The binder covers a largely helical surface of its target, an RNA polymerase sigma factor 70 region 4 type 2 domain-containing protein, where a nonpolar patch lies between charged side chains. Every structure and binding outcome described here is computed, and none is measured.

Target sequence: MVLALTVAEGLERLPKAQRQALVLRYYADLSVPTIARLLDVPEGTVKSRIHGAVATLRRELRDIRGTEA

Starting nanobody sequence: QVQLVESGGGLVQPGGSLRLSCAASGFTSSNYIMGWFRQDPGKEREFVAALNGSDGRTAYADSVKGRFTISRDNAKNTLYLQMNNPKPEDTAVYYCARIVDIPVGGRITIRIYWGQGTQVTVSS

Structure prediction before any mutation:
């Protein structure tokens, strides 16, 4: 229960553009080229937004779980 | 309360046409993406087509380009998928989806809402 709320909080802290790219890529399973066309941005921009979002979430999940050996 | 209601599915012959509709209600966000996805039994869900609500930009899966057209009627808040020249491999349950910004406790998050699905069967 608490862990699910913590992941949702991590998503809310992402910049809107990063959160949008993450949701389209992983929740809607759209390809990077498709996302780029829908958002009218270069594919490199989509990739960097996703990379930044994933990096932030990994860091925050490690911090929250604190007990990882 | 939000709702997506799909209609227009059914049996179609190869080379014919069929139009799917997805009526959206209860949504207040002006920033959204809507789209059509499909799923065969035992397979993963597949992207078909999408439309950006802010500027009308569209994108299509390669397998449907030139045959399917996504469009909308803003007055009716309805998304369409015109399926021309369907093939047996287009047989699937088609889902409408809407991806929207939602304010939650003074923040904005993104949610995906799915319709119930409508069956399209292309006879062989």
């Amino acid at each position: 229960m608490v862990l699910a709320l913590t992941v949702a909080e991590g998503l809310e802290r992402l910049p809107k553009a990063q959160r949008q790219a993450l949701v389209l890529r992983y929740y809607a399973d759209l390809s990077v080229p498709t996302i780029a066309r829908l958002l009218d941005v270069p594919e490199g921009t989509v990739k960097s937004r996703i990379h930044g979002a994933v990096a932030t979430l990994r860091r925050e999940l490690r911090d929250i779980r604190g007990t990882e050996a | 309360q939000v709702q997506l209601v799909e209609s227009g599915g059914g049996l179609v012959q190869p080379g014919g046409s069929l139009r799917l509709s997805c009526a959206a209600s209860g949504f207040t966000s002006s920033n959204y993406i809507m789209g059509w996805f499909r799923q065969d039994p035992g397979k993963e869900r597949e992207f078909v087509a999408a439309l950006n609500g802010s500027d009308g930009r569209t994108a299509y899966a390669d397998s449907v380009k030139g045959r399917f057209t996504i469009s909308r009627d803003n007055a009716k808040n309805t998304l369409y998928l015109q399926m021309n020249n369907p093939k047996p491999e287009d047989t699937a349950v088609y889902y409408c989806a809407r991806i929207v910004d939602i304010p939650v406790g003074g923040r904005i998050t993104i949610r995906i809402y799915w319709g119930q699905g409508t069956q399209v069967t292309v006879s062989s």

Numbering is sequential along each chain and follows no antibody scheme. Target residues are labelled as such, and all others belong to the binder. Each mutant is built on and compared with the template, the best design up to that point, beginning with the starting nanobody.

The first mutant is Tyr32Arg+Asn52Gln+Arg107Ser. Tyr32 (CDR1) has no steady contact, Asn52 (CDR2) hydrogen-bonds to the backbone of target Leu38, and Arg107 (CDR3) forms a salt bridge with target Glu12, near target Arg13. The prediction is that binding goes down. No reliable pose emerges. Serine cannot keep the salt bridge, and the longer glutamine may misplace its amide.

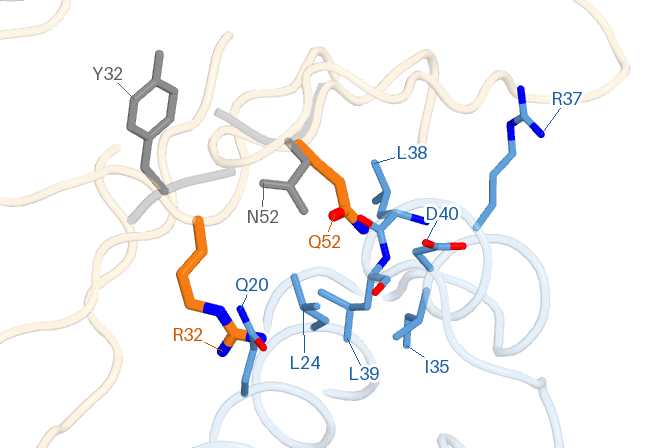
Asn52Gln and Tyr32Arg are overlaid near target Gln20, Leu24 and Leu38, with old side chains gray, new ones orange and target residues blue. In every panel, a dashed line is a polar contact in that particular model; the description keeps to bonds found in a majority of the models.

Arg107Ser+Ile110Leu alters the partner of target Glu12 and a CDR3 isoleucine lying against target Arg19, Gln20 and Val23. Carrying this pair, the binder is predicted to be severely impaired. Its placement is uncertain. Leucine preserves hydrophobicity, so the lost charge or the altered branching may be responsible.

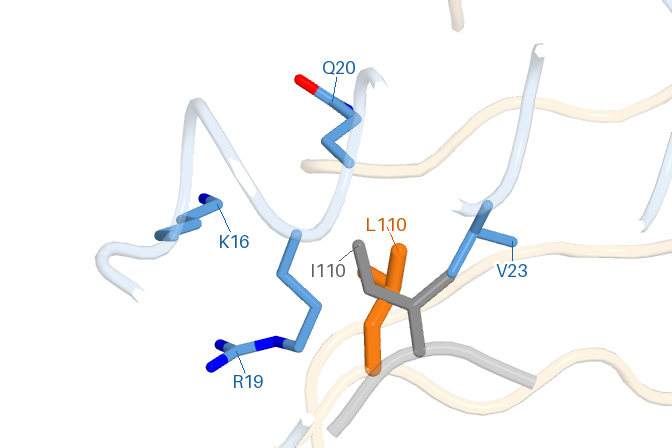
Ile110Leu is shown with target Lys16, Arg19, Gln20 and Val23.

Leu51Ile+Ile99Thr+Val104Leu involves three marginal contacts: Leu51 (CDR2) with target Leu38, Ile99 (CDR3) with target Val23, Leu24 and Ala28, and Val104 (CDR3) with target Glu12. According to the prediction, it binds about as well as the template, which is retained. The new residues also only graze the target, which probably explains the tolerance.

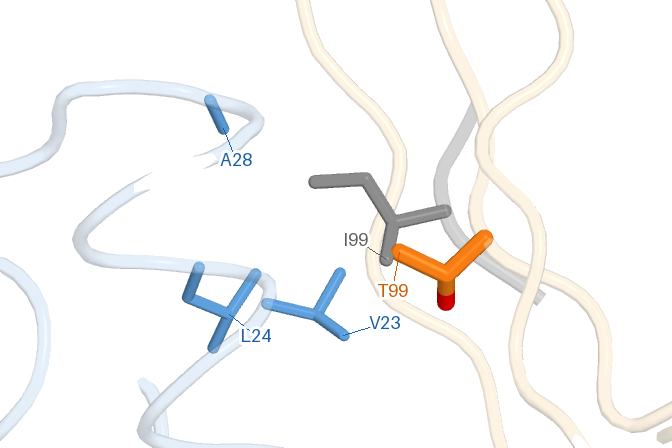
Ile99Thr is shown with target Val23, Leu24 and Ala28.

In Ile33Ala+Asn52Asp+Arg107Thr, the CDR1 isoleucine resting on target Leu24 and Leu38 is replaced along with the partners of the target Leu38 backbone and target Glu12. Modelled with the target, this mutant seems a much weaker binder. No pose is convincing. Alanine offers less nonpolar surface, aspartate lacks asparagine's hydrogen-bond donor, and threonine is uncharged, so any of them could contribute.

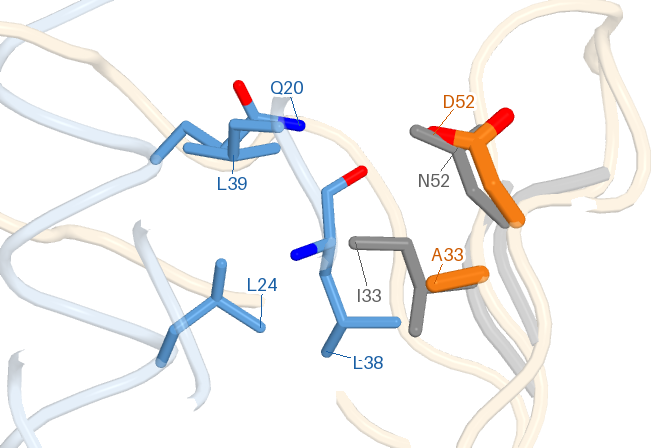
Asn52Asp and Ile33Ala are overlaid near target Gln20, Leu24, Leu38 and Leu39.

Asn52Asp+Arg107Ser leaves Ile33 alone and changes the same two polar residues, which contact target Leu38 and Glu12. The computed result is a large regression from the template. The complex is again poorly defined. Disturbing these two contacts, on opposite sides of the site, appears sufficient even with the nonpolar residues intact.

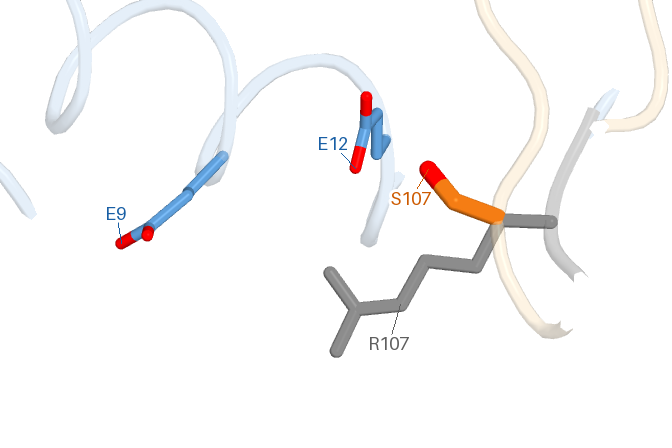
Arg107Ser is overlaid near target Glu9 and Glu12.

Arg57His+Ile110Pro replaces a CDR2 arginine that hydrogen-bonds to the backbone of target Arg37 and pairs with target Asp40, and the isoleucine on target Arg19, Gln20 and Val23. Here predicted binding goes up, and the mutant becomes the template. His57 lies against target Leu38 and hydrogen-bonds to target Asp40, while Pro110 rests on target Leu11, Arg19 and Val23. Thr109 gains a hydrogen bond to target Glu12, and Ile112 loses its packing against target Tyr27. Proline may stiffen CDR3 in a suitable shape, and histidine combines packing with polar bonding, but their effects cannot be separated.

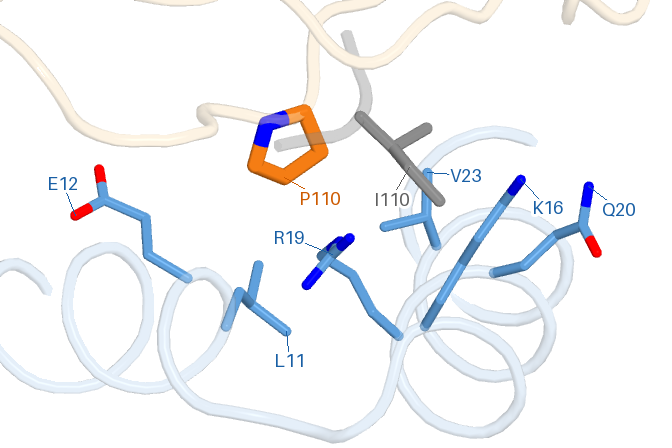
Ile110Pro is shown with target Leu11, Arg19, Gln20 and Val23.

Ala50Tyr+Asp101Gly changes a CDR2 alanine touching target Leu38 and a CDR3 aspartate that, in this template, forms a salt bridge with target Arg19. With these replacements, modelled binding is greatly impaired. The binder finds no dependable position. Tyrosine may be too bulky beside target Leu38, while glycine removes the charge and could loosen the loop.

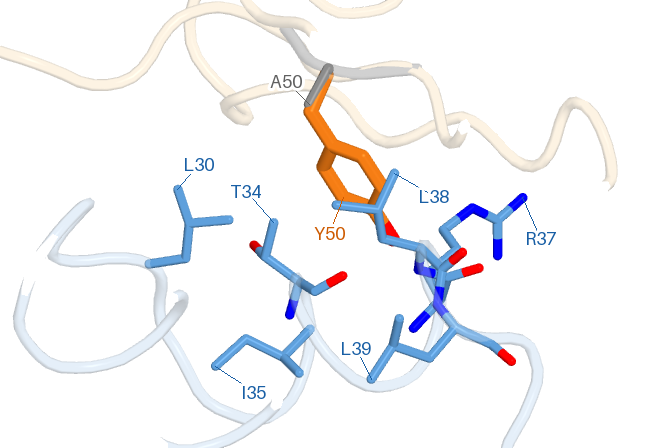
Ala50Tyr is overlaid near target Leu30, Thr34 and Leu38.

Ala59Ser+Asp101Leu+Pro110Ile affects a CDR2 alanine that brushes target Thr34, Arg37 and Leu38, the partner of target Arg19, and the proline on target Leu11, Arg19 and Val23. It is predicted to bind far worse than the template. No trustworthy pose results. Isoleucine was compatible with the starting pose, which casts suspicion on the lost salt bridge, although the reversion may also cost something.

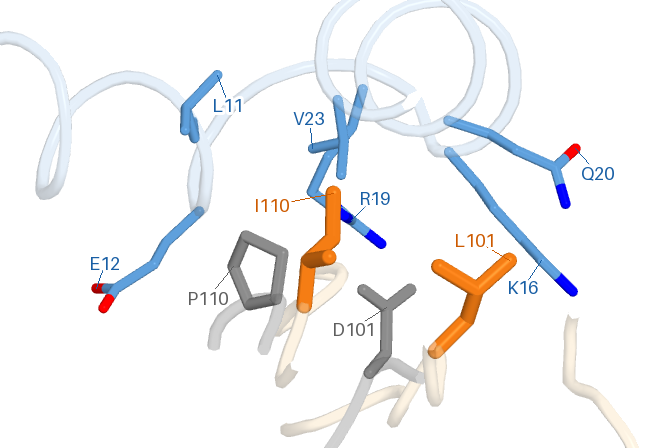
Pro110Ile and Asp101Leu are overlaid near target Leu11, Arg19 and Val23.

In Ala50Val+His57Lys+Ile108Val, the outgoing alanine touches target Leu38, the histidine touches target Leu38 and Asp40, and the CDR3 isoleucine skims target Glu12 and Arg19. In the modelled complex, the mutant seems a weaker binder. It adopts another pose, with Val50 loosely near target Leu24 and Ala28 and no steady contact from Lys57 or Val108. Added bulk at position 50 may again disrupt the fit, and lysine's charge does not secure target Asp40.

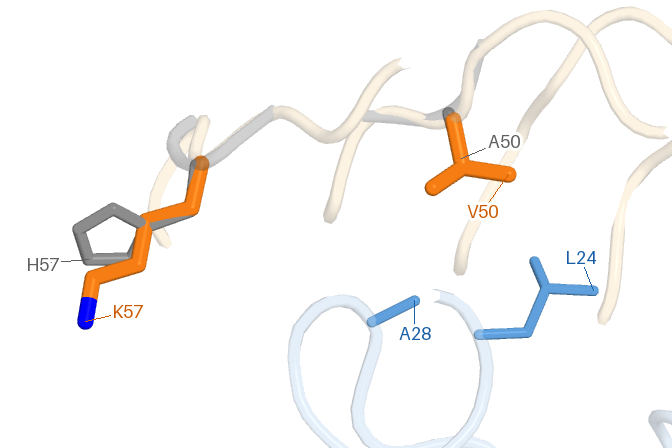
His57Lys and Ala50Val are shown near target Leu24 and Ala28, with the template laid onto the mutant's pose.

His57Ser+Asp101Leu replaces the residues bonded to target Asp40 and Arg19, respectively. The calculation gives a steep regression. The pose is unresolved. Serine is probably too short to reach its partner, and leucine cannot pair with an arginine.

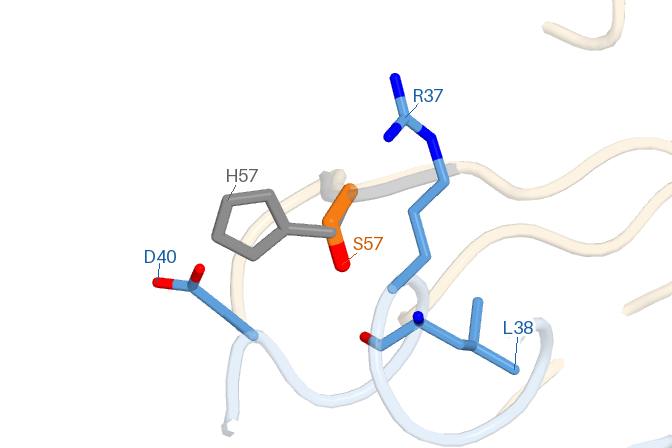
His57Ser is overlaid near target Arg37, Leu38 and Asp40.

Asp101Glu+Gly105Asp changes the partner of target Arg19 and a CDR3 glycine with no steady contact. Predicted binding is essentially flat, and the template stays. Glu101 keeps the salt bridge, and Asp105 makes no lasting contact. Ile112 regains target Tyr27 as Thr109 loses its hydrogen bond. At position 101, charge seems to matter more than length.

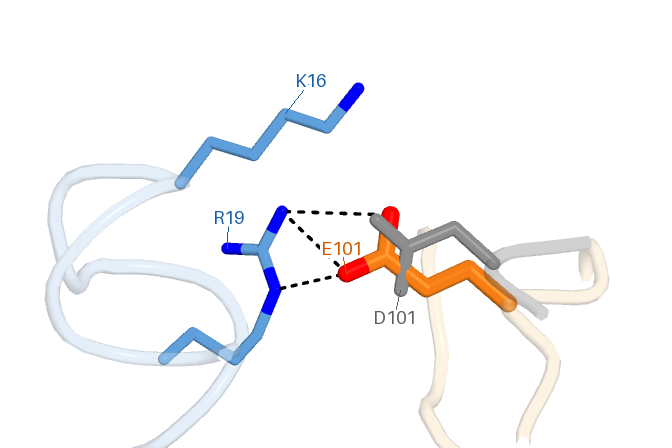
Asp101Glu is shown with target Lys16 and Arg19.

His57Ser+Val104Ser+Arg107Tyr alters the histidine on target Leu38 and Asp40, a valine now without steady contact, and the arginine paired with target Glu12. So modified, the binder is expected to be impaired. Ser57 touches only target Leu38, Ser104 remains free, and Tyr107 lies against target Glu9. Ile112 again gains its contact as Thr109 loses its bond. Packing apparently does not compensate for the missing bonds to acidic target residues.

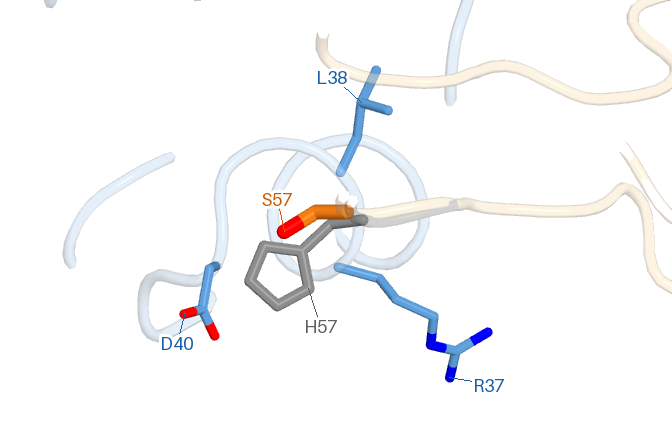
His57Ser is shown with target Arg37, Leu38 and Asp40.

Asn52Arg+His57Ser+Arg107Ser replaces the polar partners of target Leu38, Asp40 and Glu12, in that order. By prediction, it binds much worse than the template. In a different pose, Arg52 hydrogen-bonds to the backbone of target Ala28, and neither serine holds a contact. Too little may remain to fix the original orientation.

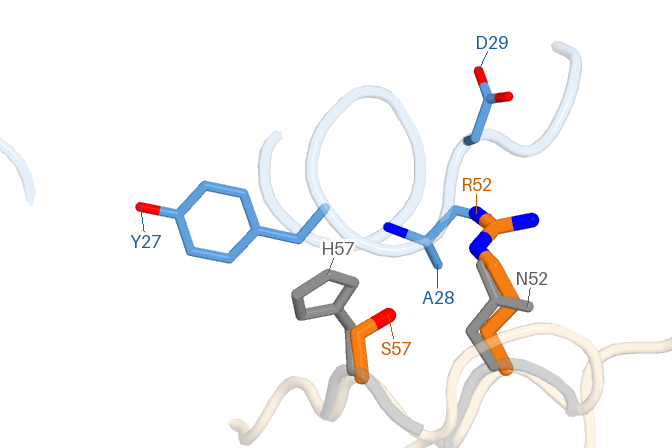
Asn52Arg and His57Ser are shown near target Tyr27, Ala28 and Asp29, with the template laid onto the mutant's pose.

Ala59Leu+Ile99Val+Arg107Lys changes the alanine bordering target Thr34, Arg37 and Leu38, the isoleucine bordering target Val23, Leu24 and Ala28, and the partner of target Glu12. As modelled, it appears a far weaker binder. The nanobody is reoriented, with Leu59 on target Tyr27, Val99 on target Leu38 and Lys107 disengaged. Leucine may crowd the original fit, or lysine may be an inadequate substitute for arginine's longer, forked side chain.

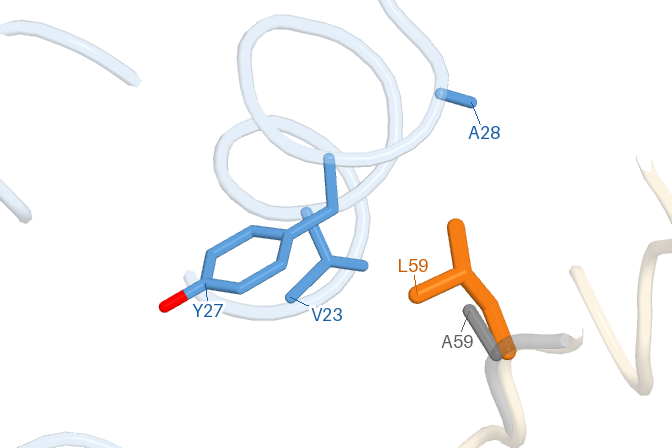
Ala59Leu is shown near target Val23, Tyr27 and Ala28, with the template laid onto the mutant's pose.

Ile33Leu+Asp101Glu+Pro103Arg replaces the isoleucine on target Leu24 and Leu38, the partner of target Arg19, and a CDR3 proline without steady contact. The computed result is an improvement, and this mutant becomes the template. Leu33 packs against target Leu24 alone, Glu101 keeps the salt bridge, and Arg103 has no steady partner. Tyr32, Ile99 and Ile112 gain packing on target Gln20, Val23 and Tyr27, respectively, while Thr109 loses its hydrogen bond. Closer seating on this helix may explain the gain. Asp101Glu appeared in an earlier neutral pair, which points tentatively to the other two replacements.

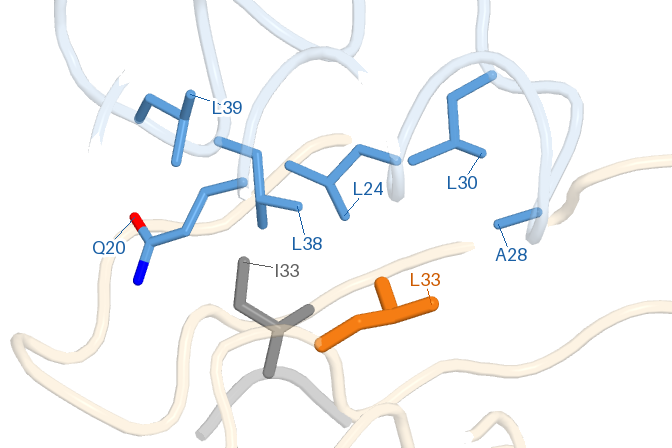
Ile33Leu is shown with target Gln20, Leu24, Ala28 and Leu38.

Leu33Ile+Ala59Ser+Arg107His changes the leucine on target Leu24, the alanine bordering target Thr34, Arg37 and Leu38, and an arginine that now bridges both target Glu9 and Glu12. Predicted binding falls sharply. The pose shifts: Ile33 meets target Gln20 and Leu38, Ser59 hydrogen-bonds to the backbone of target Arg37 and Leu38, and His107 merely packs on target Glu9. Phe47 leaves target Leu30 for target Arg37 and Leu38, and Asp62 pairs with target Arg37. These gains apparently do not offset losing the Arg107 salt bridges, the Asn52 hydrogen bond and the Tyr32 contact with target Gln20.

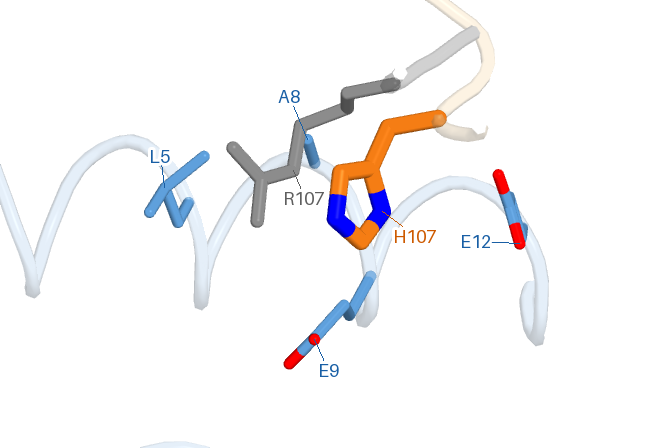
Arg107His is shown near target Glu9 and Glu12, with the template laid onto the mutant's pose.

The best design overall carries Ile33Leu+Arg57His+Asp101Glu+Pro103Arg+Ile110Pro. It is predicted to bind far better than the starting nanobody, with moderate confidence in the modelled interface.

Final sequence: QVQLVESGGGLVQPGGSLRLSCAASGFTSSNYLMGWFRQDPGKEREFVAALNGSDGHTAYADSVKGRFTISRDNAKNTLYLQMNNPKPEDTAVYYCARIVEIRVGGRITPRIYWGQGTQVTVSS

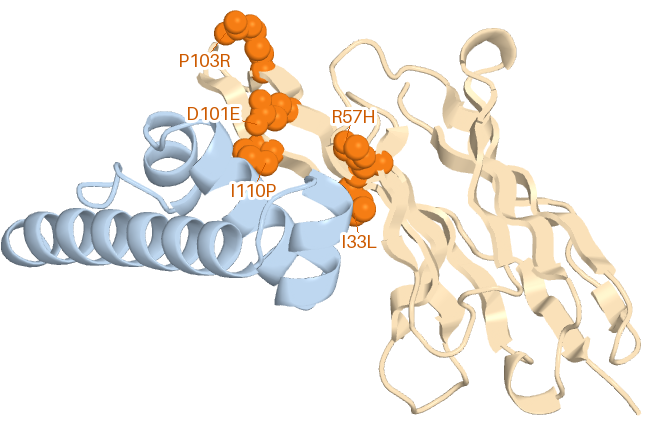
The final complex is shown with the target pale blue, the binder pale orange and side chains that differ from the start as orange spheres.

The predictions favor a nonpolar center held in place by polar contacts, although no replacement is tested alone. The packing comes from Tyr32 and Leu33 on target Leu24, Ile99 and Pro110 on target Val23, Ile112 on target Tyr27, and framework Phe37 and Phe47 on target Leu30. Around it, the favored residues are arginine at 107 for target Glu9 and Glu12, either acid at 101 for target Arg19, asparagine at 52 for the target Leu38 backbone, and histidine at 57 for target Asp40. Alanine is preferred at 50 and 59, whereas positions 51, 104 and 105 seem tolerant. The models argue against enlarging those alanines, removing the charge at 101, or replacing Asn52 or Arg107, since every mutant with such a change has weaker predicted binding.